# Nanobody substitutions against a bacterial DUF4286 family protein

Target, a DUF4286 family protein: MSTVYEVDLDLDAAIAEDYLAWLREHVAEILALPGFVDAQIQAVRDPAPASDRVRLCVSYRLDGPASLEAYLRDHAPRLRAQGMERFGGRFSASRRVMDILPR

Starting nanobody, numbered sequentially along the chain: QVQLVESGGGSVQAGGSLRLSCAASGVTLSNYLMGWFRQAPGKQREFVAAIDWSGGSTYYADSVKGRFTITRDNAKNTMYLQMDSLKPEDTAVYYCNALNDDIGRKSKWYWGQGTQVTVSS

The two are predicted to dock like this:
């Protein structure tokens, strides 16, 4: 069963350009990991963020929940530390996991 | 209320050592990504080190690698930064930081008030 891992990002507008450039490379690294099928980076249009914020969403599709569990165990701590190193305190994230239901 | 309190700062001569502590209250740190940042006068705050919530993986800025060691003691709800071979360039206010990053919650950054480290020639 396909799995969607969604990361909703709330950024300080002052870092948004640098963050997005880093995020593209970050997403490409994650997509190379086992079980990741594709990803999209989306900018939130509505509700509009406050003028000093930027909101992004990254949606990852995986081949199933086991691959996400492996990512969270084996790779996520290192990758989240990269964000702390570069942008610590200048962003926040919300994460959720969903299954793709048959039509 | 989550509070992070740094201690252990002070003045030392170049080549000396200090050990910083970050004690937490109002939260159990075992599920947090923990880190140290520093800010020298007139400069932006910069990353120093991080330790993951399991305590198994540590991460360091290149400028401190090999000289600084981050550890955590979950039983004492405390994180440490051992600073050896200190240089005048390490002079800064050091801040501990914690990030709660659980699925289903908005992540939140917690910061201490800082502790001064001064390294003289």
């Amino acid at each position: 069963m396909s799995t969607v891992y969604e990361v909703d990002l709330d950024l300080d507008a002052a870092i948004a350009e640098d963050y997005l450039a880093w995020l593209r490379e970050h997403v490409a690294e994650i997509l190379a990991l086992p079980g990741f099928v594709d990803a999209q980076i989306q900018a939130v249009r509505d509700p509009a963020p406050a003028s000093d914020r930027v909101r992004l969403c990254v949606s990852y599709r995986l081949d199933g929940p086991a691959s996400l569990e492996a990512y969270l165990r084996d790779h996520a701590p290192r990758l989240r530390a990269q964000g702390m190193e570069r942008f610590g305190g200048r962003f926040s994230a919300s994460r959720r996991v969903m299954d793709i239901l048959p039509r | 209320q989550v509070q992070l309190v740094e201690s252990g700062g002070g003045s030392v001569q170049a080549g000396g050592s200090l050990r910083l502590s970050c004690a937490a209250s109002g939260v159990t740190l075992s599920n947090y990504l923990m880190g140290w940042f520093r800010q020298a006068p007139g400069k932006q705050r910069e990353f120093v080190a991080a330790i993951d919530w399991s305590g198994g993986s540590t991460y360091y800025a290149d400028s401190v690698k090999g000289r600084f060691t981050i550890t955590r003691d979950n039983a004492k709800n405390t994180m440490y930064l051992q600073m050896d071979s200190l240089k005048p360039e390490d002079t800064a206010v050091y801040y501990c930081n914690a990030l709660n990053d659980d699925i289903g919650r908005k992540s939140k950054w917690y910061w201490g008030q800082g502790t001064q480290v001064t390294v003289s020639s």

The structures and effects on binding described here are a model's predictions, presumably reasonable, and none has been measured.

## Around the target's M84

What does N97Y in CDR3 do to the starting design, the first template?

Prediction: It is expected to bind far worse. N97 only grazes the target's M84, and with tyrosine the nanobody has no reliable placement. The ring may be too bulky here.

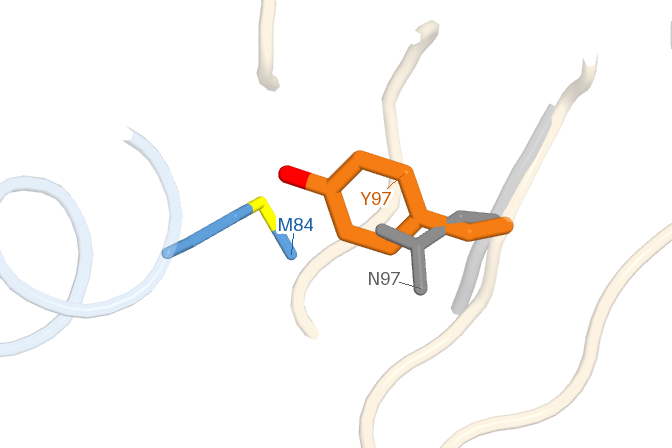
N97Y laid onto the template's pose near M84, with the old side chain gray, the new one orange and target residues blue. Throughout, dashed lines are the polar contacts of just the one model drawn; the description keeps to bonds found in a majority of the models.

What about W109E, also in CDR3?

Prediction: Binding is modelled as worse, with the pose uncertain. W109 rests against the target's M84, G88, G89 and F91 and hydrogen-bonds to the F91 backbone. A charged glutamate probably cannot replace that broad, largely nonpolar surface.

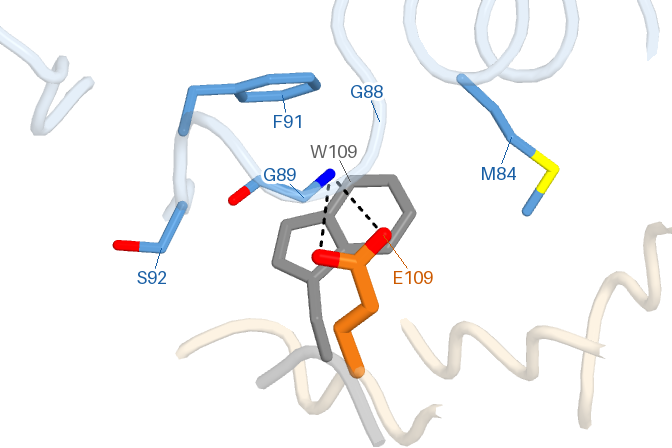
W109E beside the target's M84, G88, G89 and F91.

How does L33I+N97R+G104S fare?

Prediction: This design should bind far worse. In the template, CDR1's L33 lies against the target's R80 and M84, and CDR3's G104 makes a backbone hydrogen bond with the target's R95. No dependable pose emerges, and the blame cannot be divided.

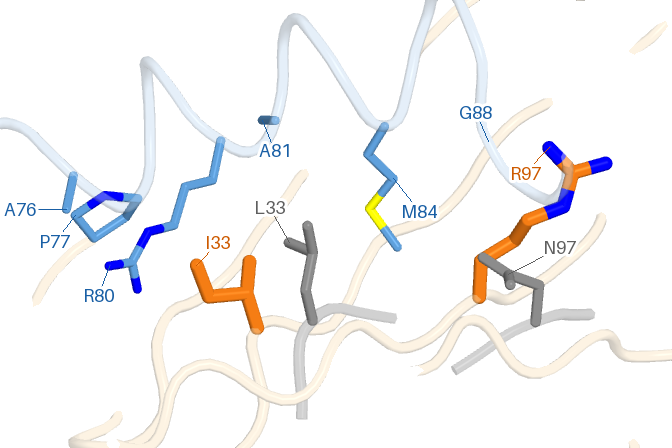
L33I and N97R near the target's R80, A81 and M84.

## CDR3 and the target's strands

What follows from D52E+R105P+S107D?

Prediction: Worse binding is predicted, without a trustworthy pose. CDR2's D52 normally touches the target's P77, R105 skims its A93 to R95, and S107 hydrogen-bonds to its A93 backbone. Proline or aspartate could disturb this strand-like pairing, though neither is tested alone.

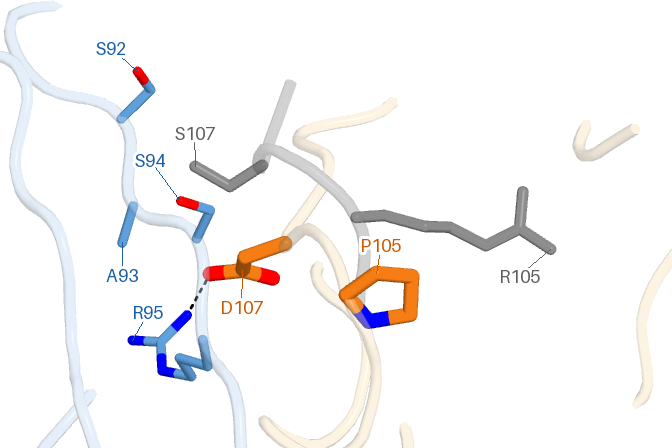
S107D and R105P along the target's S92 to R95.

What happens with I103M?

Prediction: It is predicted to bind better and becomes the template. Isoleucine contacts only the target's R95, whereas methionine also reaches R96 and V97. The longer, flexible side chain seems to fit further along the strand.

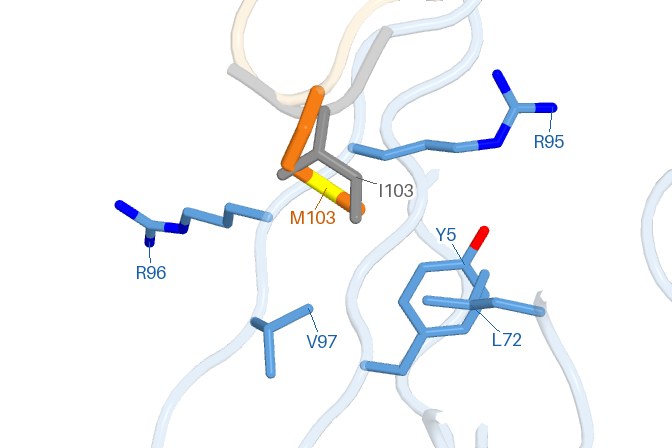
I103M beside the target's R95, R96 and V97.

And K106R?

Prediction: Computed binding is about the same, so the template keeps lysine. K106 forms a salt bridge with the target's D10 and touches S92. Arginine pairs with D8 instead and hydrogen-bonds to S92, but approaches the target's positive R55, which may offset the gain.

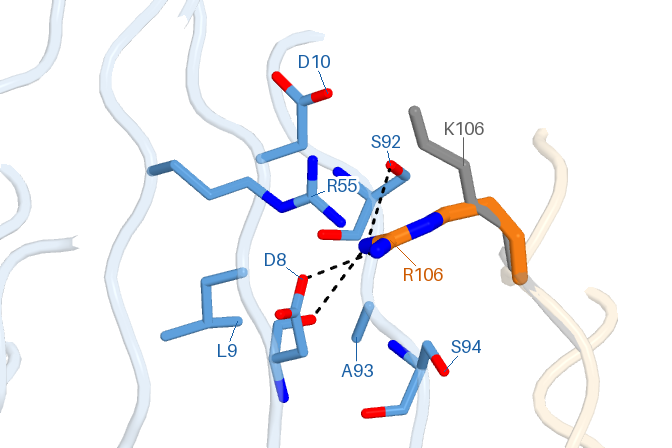
K106R among the target's D8, D10, R55 and S92.

## The target's helix and the neighbouring strands

How does L33W+G55S+R105E compare?

Prediction: This design is expected to bind better, and all three substitutions enter the template. W33 keeps leucine's contacts with the target's A81 and M84 and trades R80 for P77. The nanobody's L99 now meets M84, while its framework residues F37 and F47 leave it. S55 in CDR2 makes no lasting contact and position 105 remains peripheral, so tryptophan is the likeliest contributor, though it is not isolated.

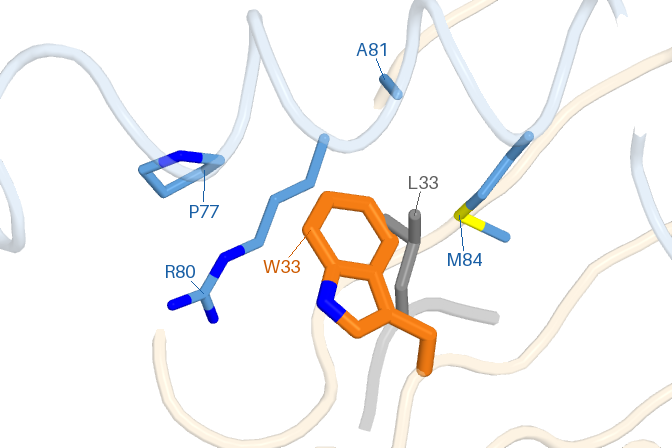
L33W against the target's P77, R80, A81 and M84.

What does Y59R+K106Q do?

Prediction: Modelled binding is far worse, and the placement is uncertain. CDR2's Y59 had lain along the target's P77, R78 and A81, hydrogen-bonding to the R78 backbone. That ring is gone, as is the charge that paired K106 with the target's D10, and either loss could matter.

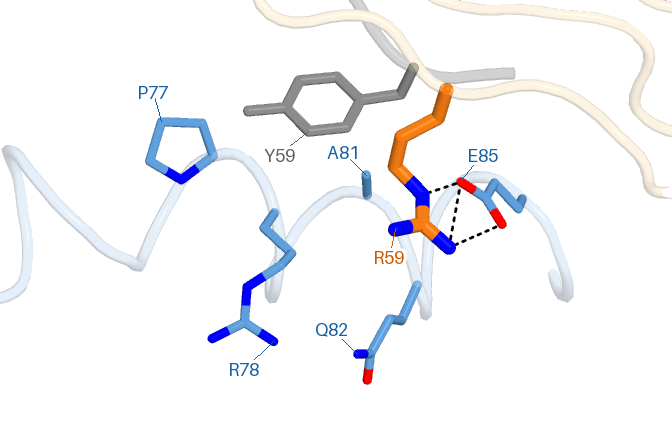
Y59R near the target's P77, R78, A81 and E85.

What if M103I+E105R restores two starting residues?

Prediction: Little change in binding is expected, and the template stands. Isoleucine gives up the target's R96 and V97, while position 105 still only brushes A93 and S94. Since methionine was favored earlier, R105 may be compensating, but its contacts do not show how.

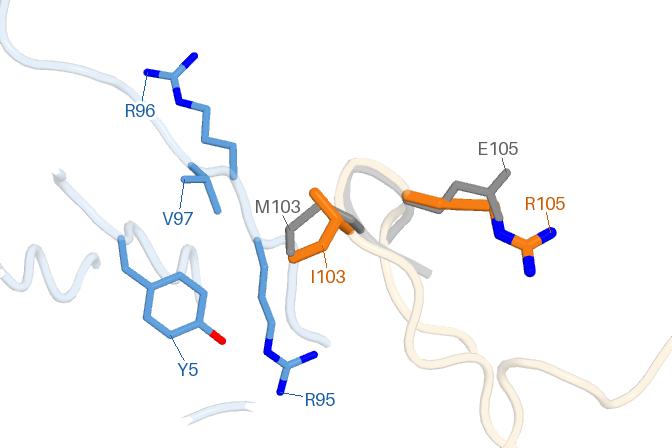
M103I and E105R with the target's R95, R96 and V97.

And E105R+K106R?

Prediction: The pair is predicted to bind better and is carried into the template. R106 swaps the target's D10 for D8, hydrogen-bonds to S92 and S94, and lies over A93, although R55 is close. R105 stays peripheral, and the nanobody's D101 loses its salt bridge with the target's R95. K106R alone made little difference earlier, so the gain may depend on R105 or on the changed template.

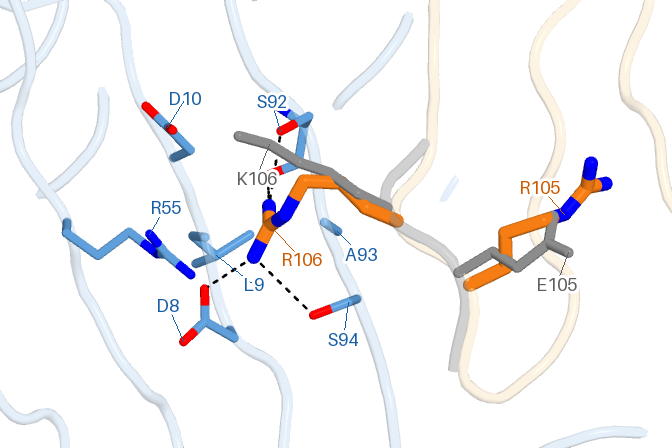
K106R and E105R near the target's D8, R55, S92 and S94.

What comes of Y59E+M103L?

Prediction: It should bind far worse. E59 still touches the target's R78 and A81 but lacks tyrosine's hydrogen bond to the R78 backbone. L103 retains the target's R95 and V97 but misses R96. Both sides of the interface lose something, and their shares are unknown.

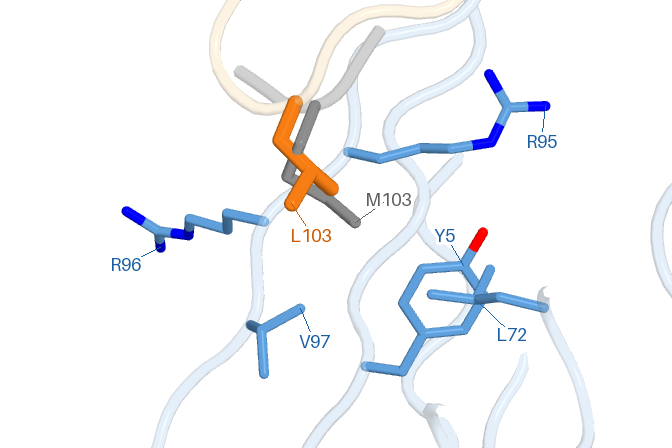
M103L beside the target's R95, R96 and V97.

How does Y32F+W33L+M103I fare?

Prediction: The model expects worse binding. CDR1's position 32 has no stable target contact with either ring. L33 exchanges the target's P77 for R80, the nanobody's L99 leaves M84, and I103 reaches only the target's R95. Undoing the earlier packing changes plausibly explains the decline.

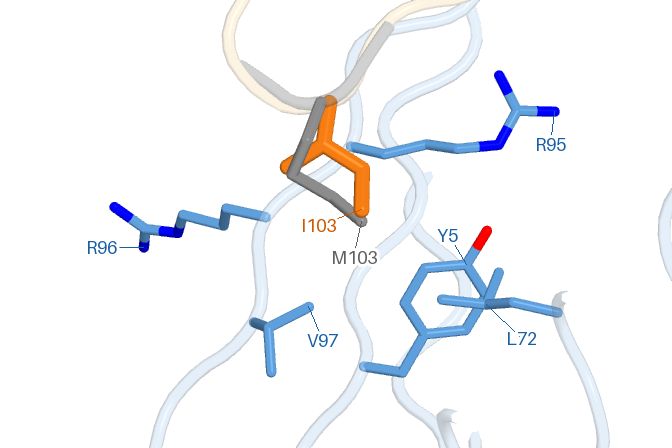
M103I near the target's R95, R96 and V97.

## CDR3 positions 106 and 109 and their partners

What is the effect of R106P+W109F?

Prediction: Far worse binding is predicted, with no credible pose. Proline cannot supply arginine's salt bridge to the target's D8 or its side-chain hydrogen bonds. Phenylalanine is smaller than tryptophan and has no ring NH to offer the target's F91 backbone. Either could be responsible.

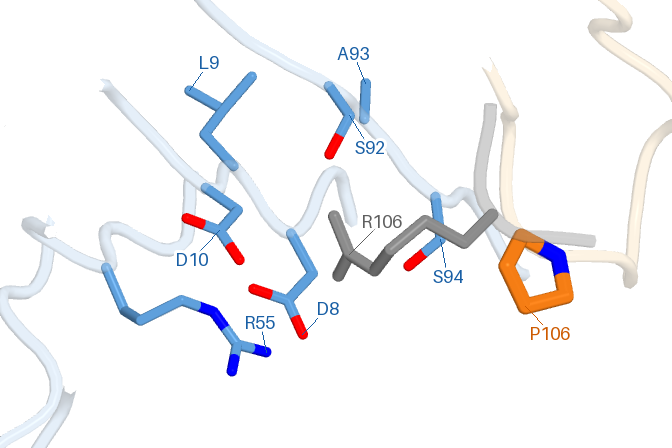
R106P near the target's D8, S92 and S94.

What about R106E alone?

Prediction: This too is expected to bind far worse. Glutamate still hydrogen-bonds to the target's S92, but loses the D8 salt bridge and the S94 contact, and sits near the negative D10. This acidic patch apparently favors a positive partner, despite the target's nearby R55.

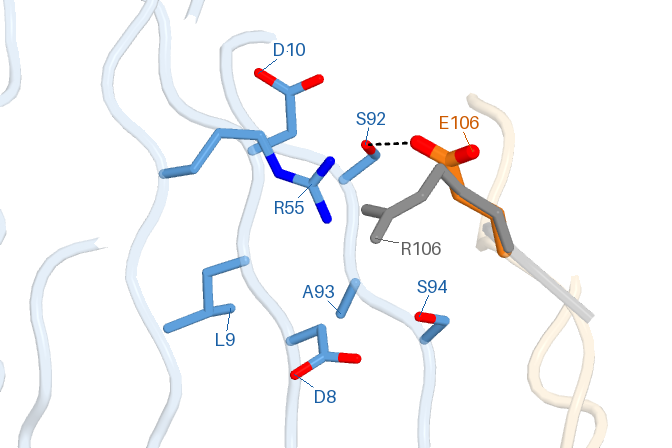
R106E among the target's D8, D10, R55 and S92.

How does Y59W+D101Q+W109Y compare?

Prediction: Computed binding is far worse. W59 covers the target's P77, R78 and A81 but drops the backbone hydrogen bond, and the nanobody's W33 loses P77 and A81. Q101 reduces a salt bridge with the target's R80 to a hydrogen bond. Y109 preserves tryptophan's contacts and adds a hydrogen bond to the target's G89 backbone, so the contacts point more toward positions 59 and 101.

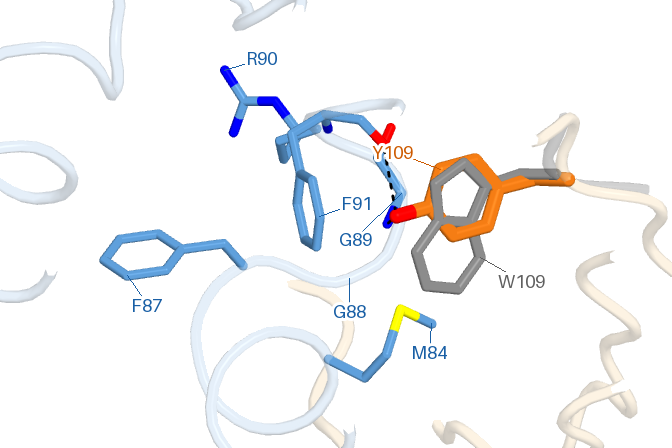
W109Y beside the target's M84, G88, G89 and F91.

What happens with W33L+R106K?

Prediction: The design is modelled to bind far worse. L33 gives up the target's P77 for R80, and the nanobody's L99 again leaves M84. K106 returns to the target's D10, without arginine's hydrogen bonds to S92 and S94. The drop suggests that W33, R106 or their combination matters considerably.

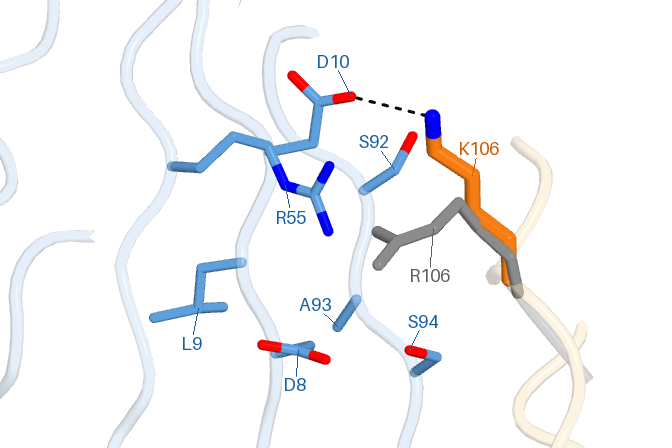
R106K near the target's D8, D10, S92 and S94.

## CDR2 at the helix and CDR3 at the strands

What does Y59R do by itself?

Prediction: It is predicted to bind far worse. Arginine gains a salt bridge with the target's E85 but abandons R78, and the nanobody's W33 loses the target's P77 and A81. The new charge pair seems a poor trade for tyrosine's fit against the helix.

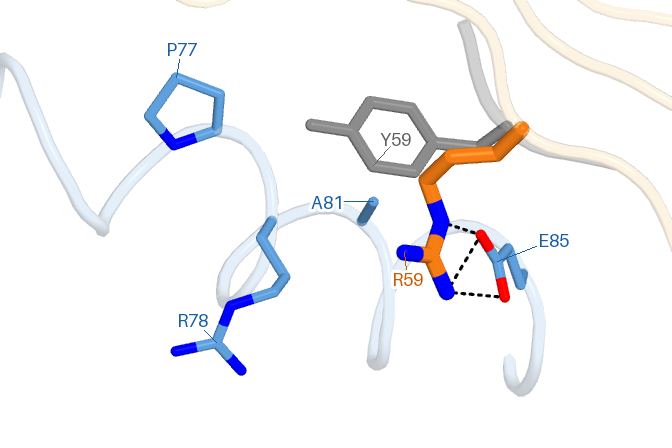
Y59R beside the target's P77, R78, A81 and E85.

And Y59T+R106N?

Prediction: Binding should be far worse, and the pose is unresolved. Threonine is probably too short to reach the target's R78 backbone, and neutral asparagine cannot form a salt bridge with its D8.

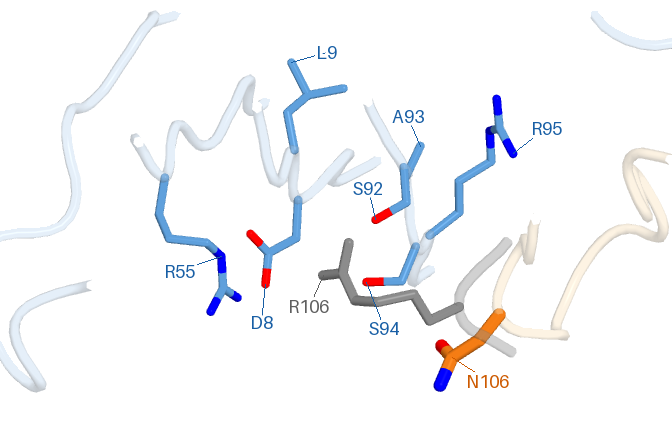
R106N near the target's D8, S92 and S94.

What does G104P+R106Q do?

Prediction: Far worse binding is expected, again without a reliable pose. Proline restricts the backbone and lacks its NH, which may break G104's pairing with the target's R95. Glutamine removes the charge facing the target's D8. Their effects cannot be separated.

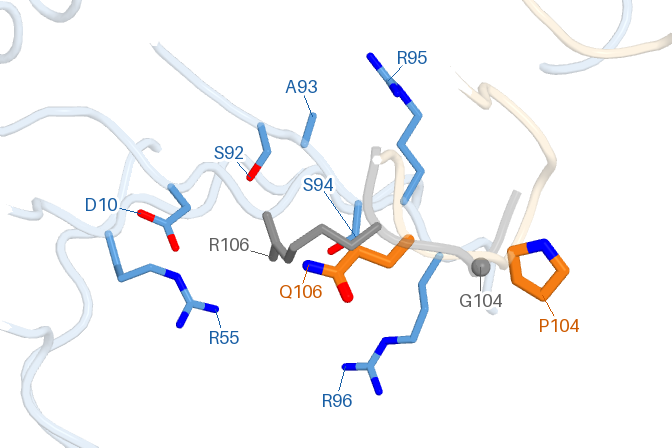
R106Q and G104P along the target's S92 to R95.

## What this target wants from a binder

The best design is the template left by E105R+K106R. It differs from the start by L33W+G55S+I103M+K106R, has a confidently modelled interface and is predicted to bind far better.

Its sequence: QVQLVESGGGSVQAGGSLRLSCAASGVTLSNYWMGWFRQAPGKQREFVAAIDWSSGSTYYADSVKGRFTITRDNAKNTMYLQMDSLKPEDTAVYYCNALNDDMGRRSKWYWGQGTQVTVSS

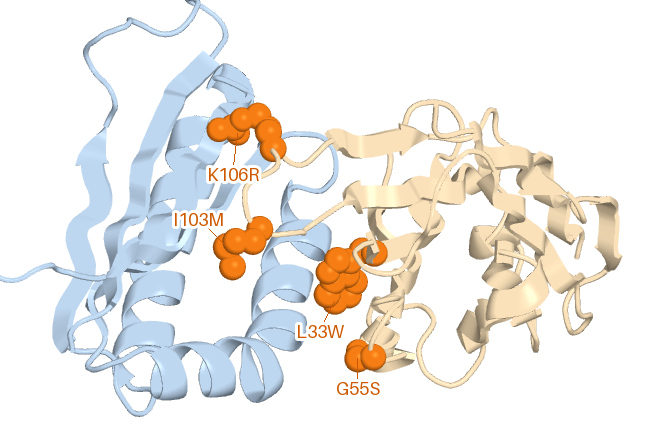
The final complex, with the target pale blue, the nanobody pale orange and side chains that differ from the start as orange spheres.

On the target's helix, the predictions favor aromatic side chains: W33 over P77, A81 and M84, and Y59 hydrogen-bonding to the R78 backbone. The nanobody's L99 adds nonpolar contact with M84, its D101 pairs with R80, and its W109 covers M84, G88, G89 and F91.

Along the target's strands, they favor a long, flexible M103 against R95 to V97, backbone pairing through G104 and S107, and a positive side chain at 106. Arginine does best there in the final setting, reaching the target's D8, S92 and S94.

The clearest things to avoid, each tested alone, are tyrosine at 97, arginine at 59 and glutamate at 106 or 109. Prolines at 104 to 106 and other replacements for Y59 are also predicted to fare poorly, though they appear only alongside other substitutions.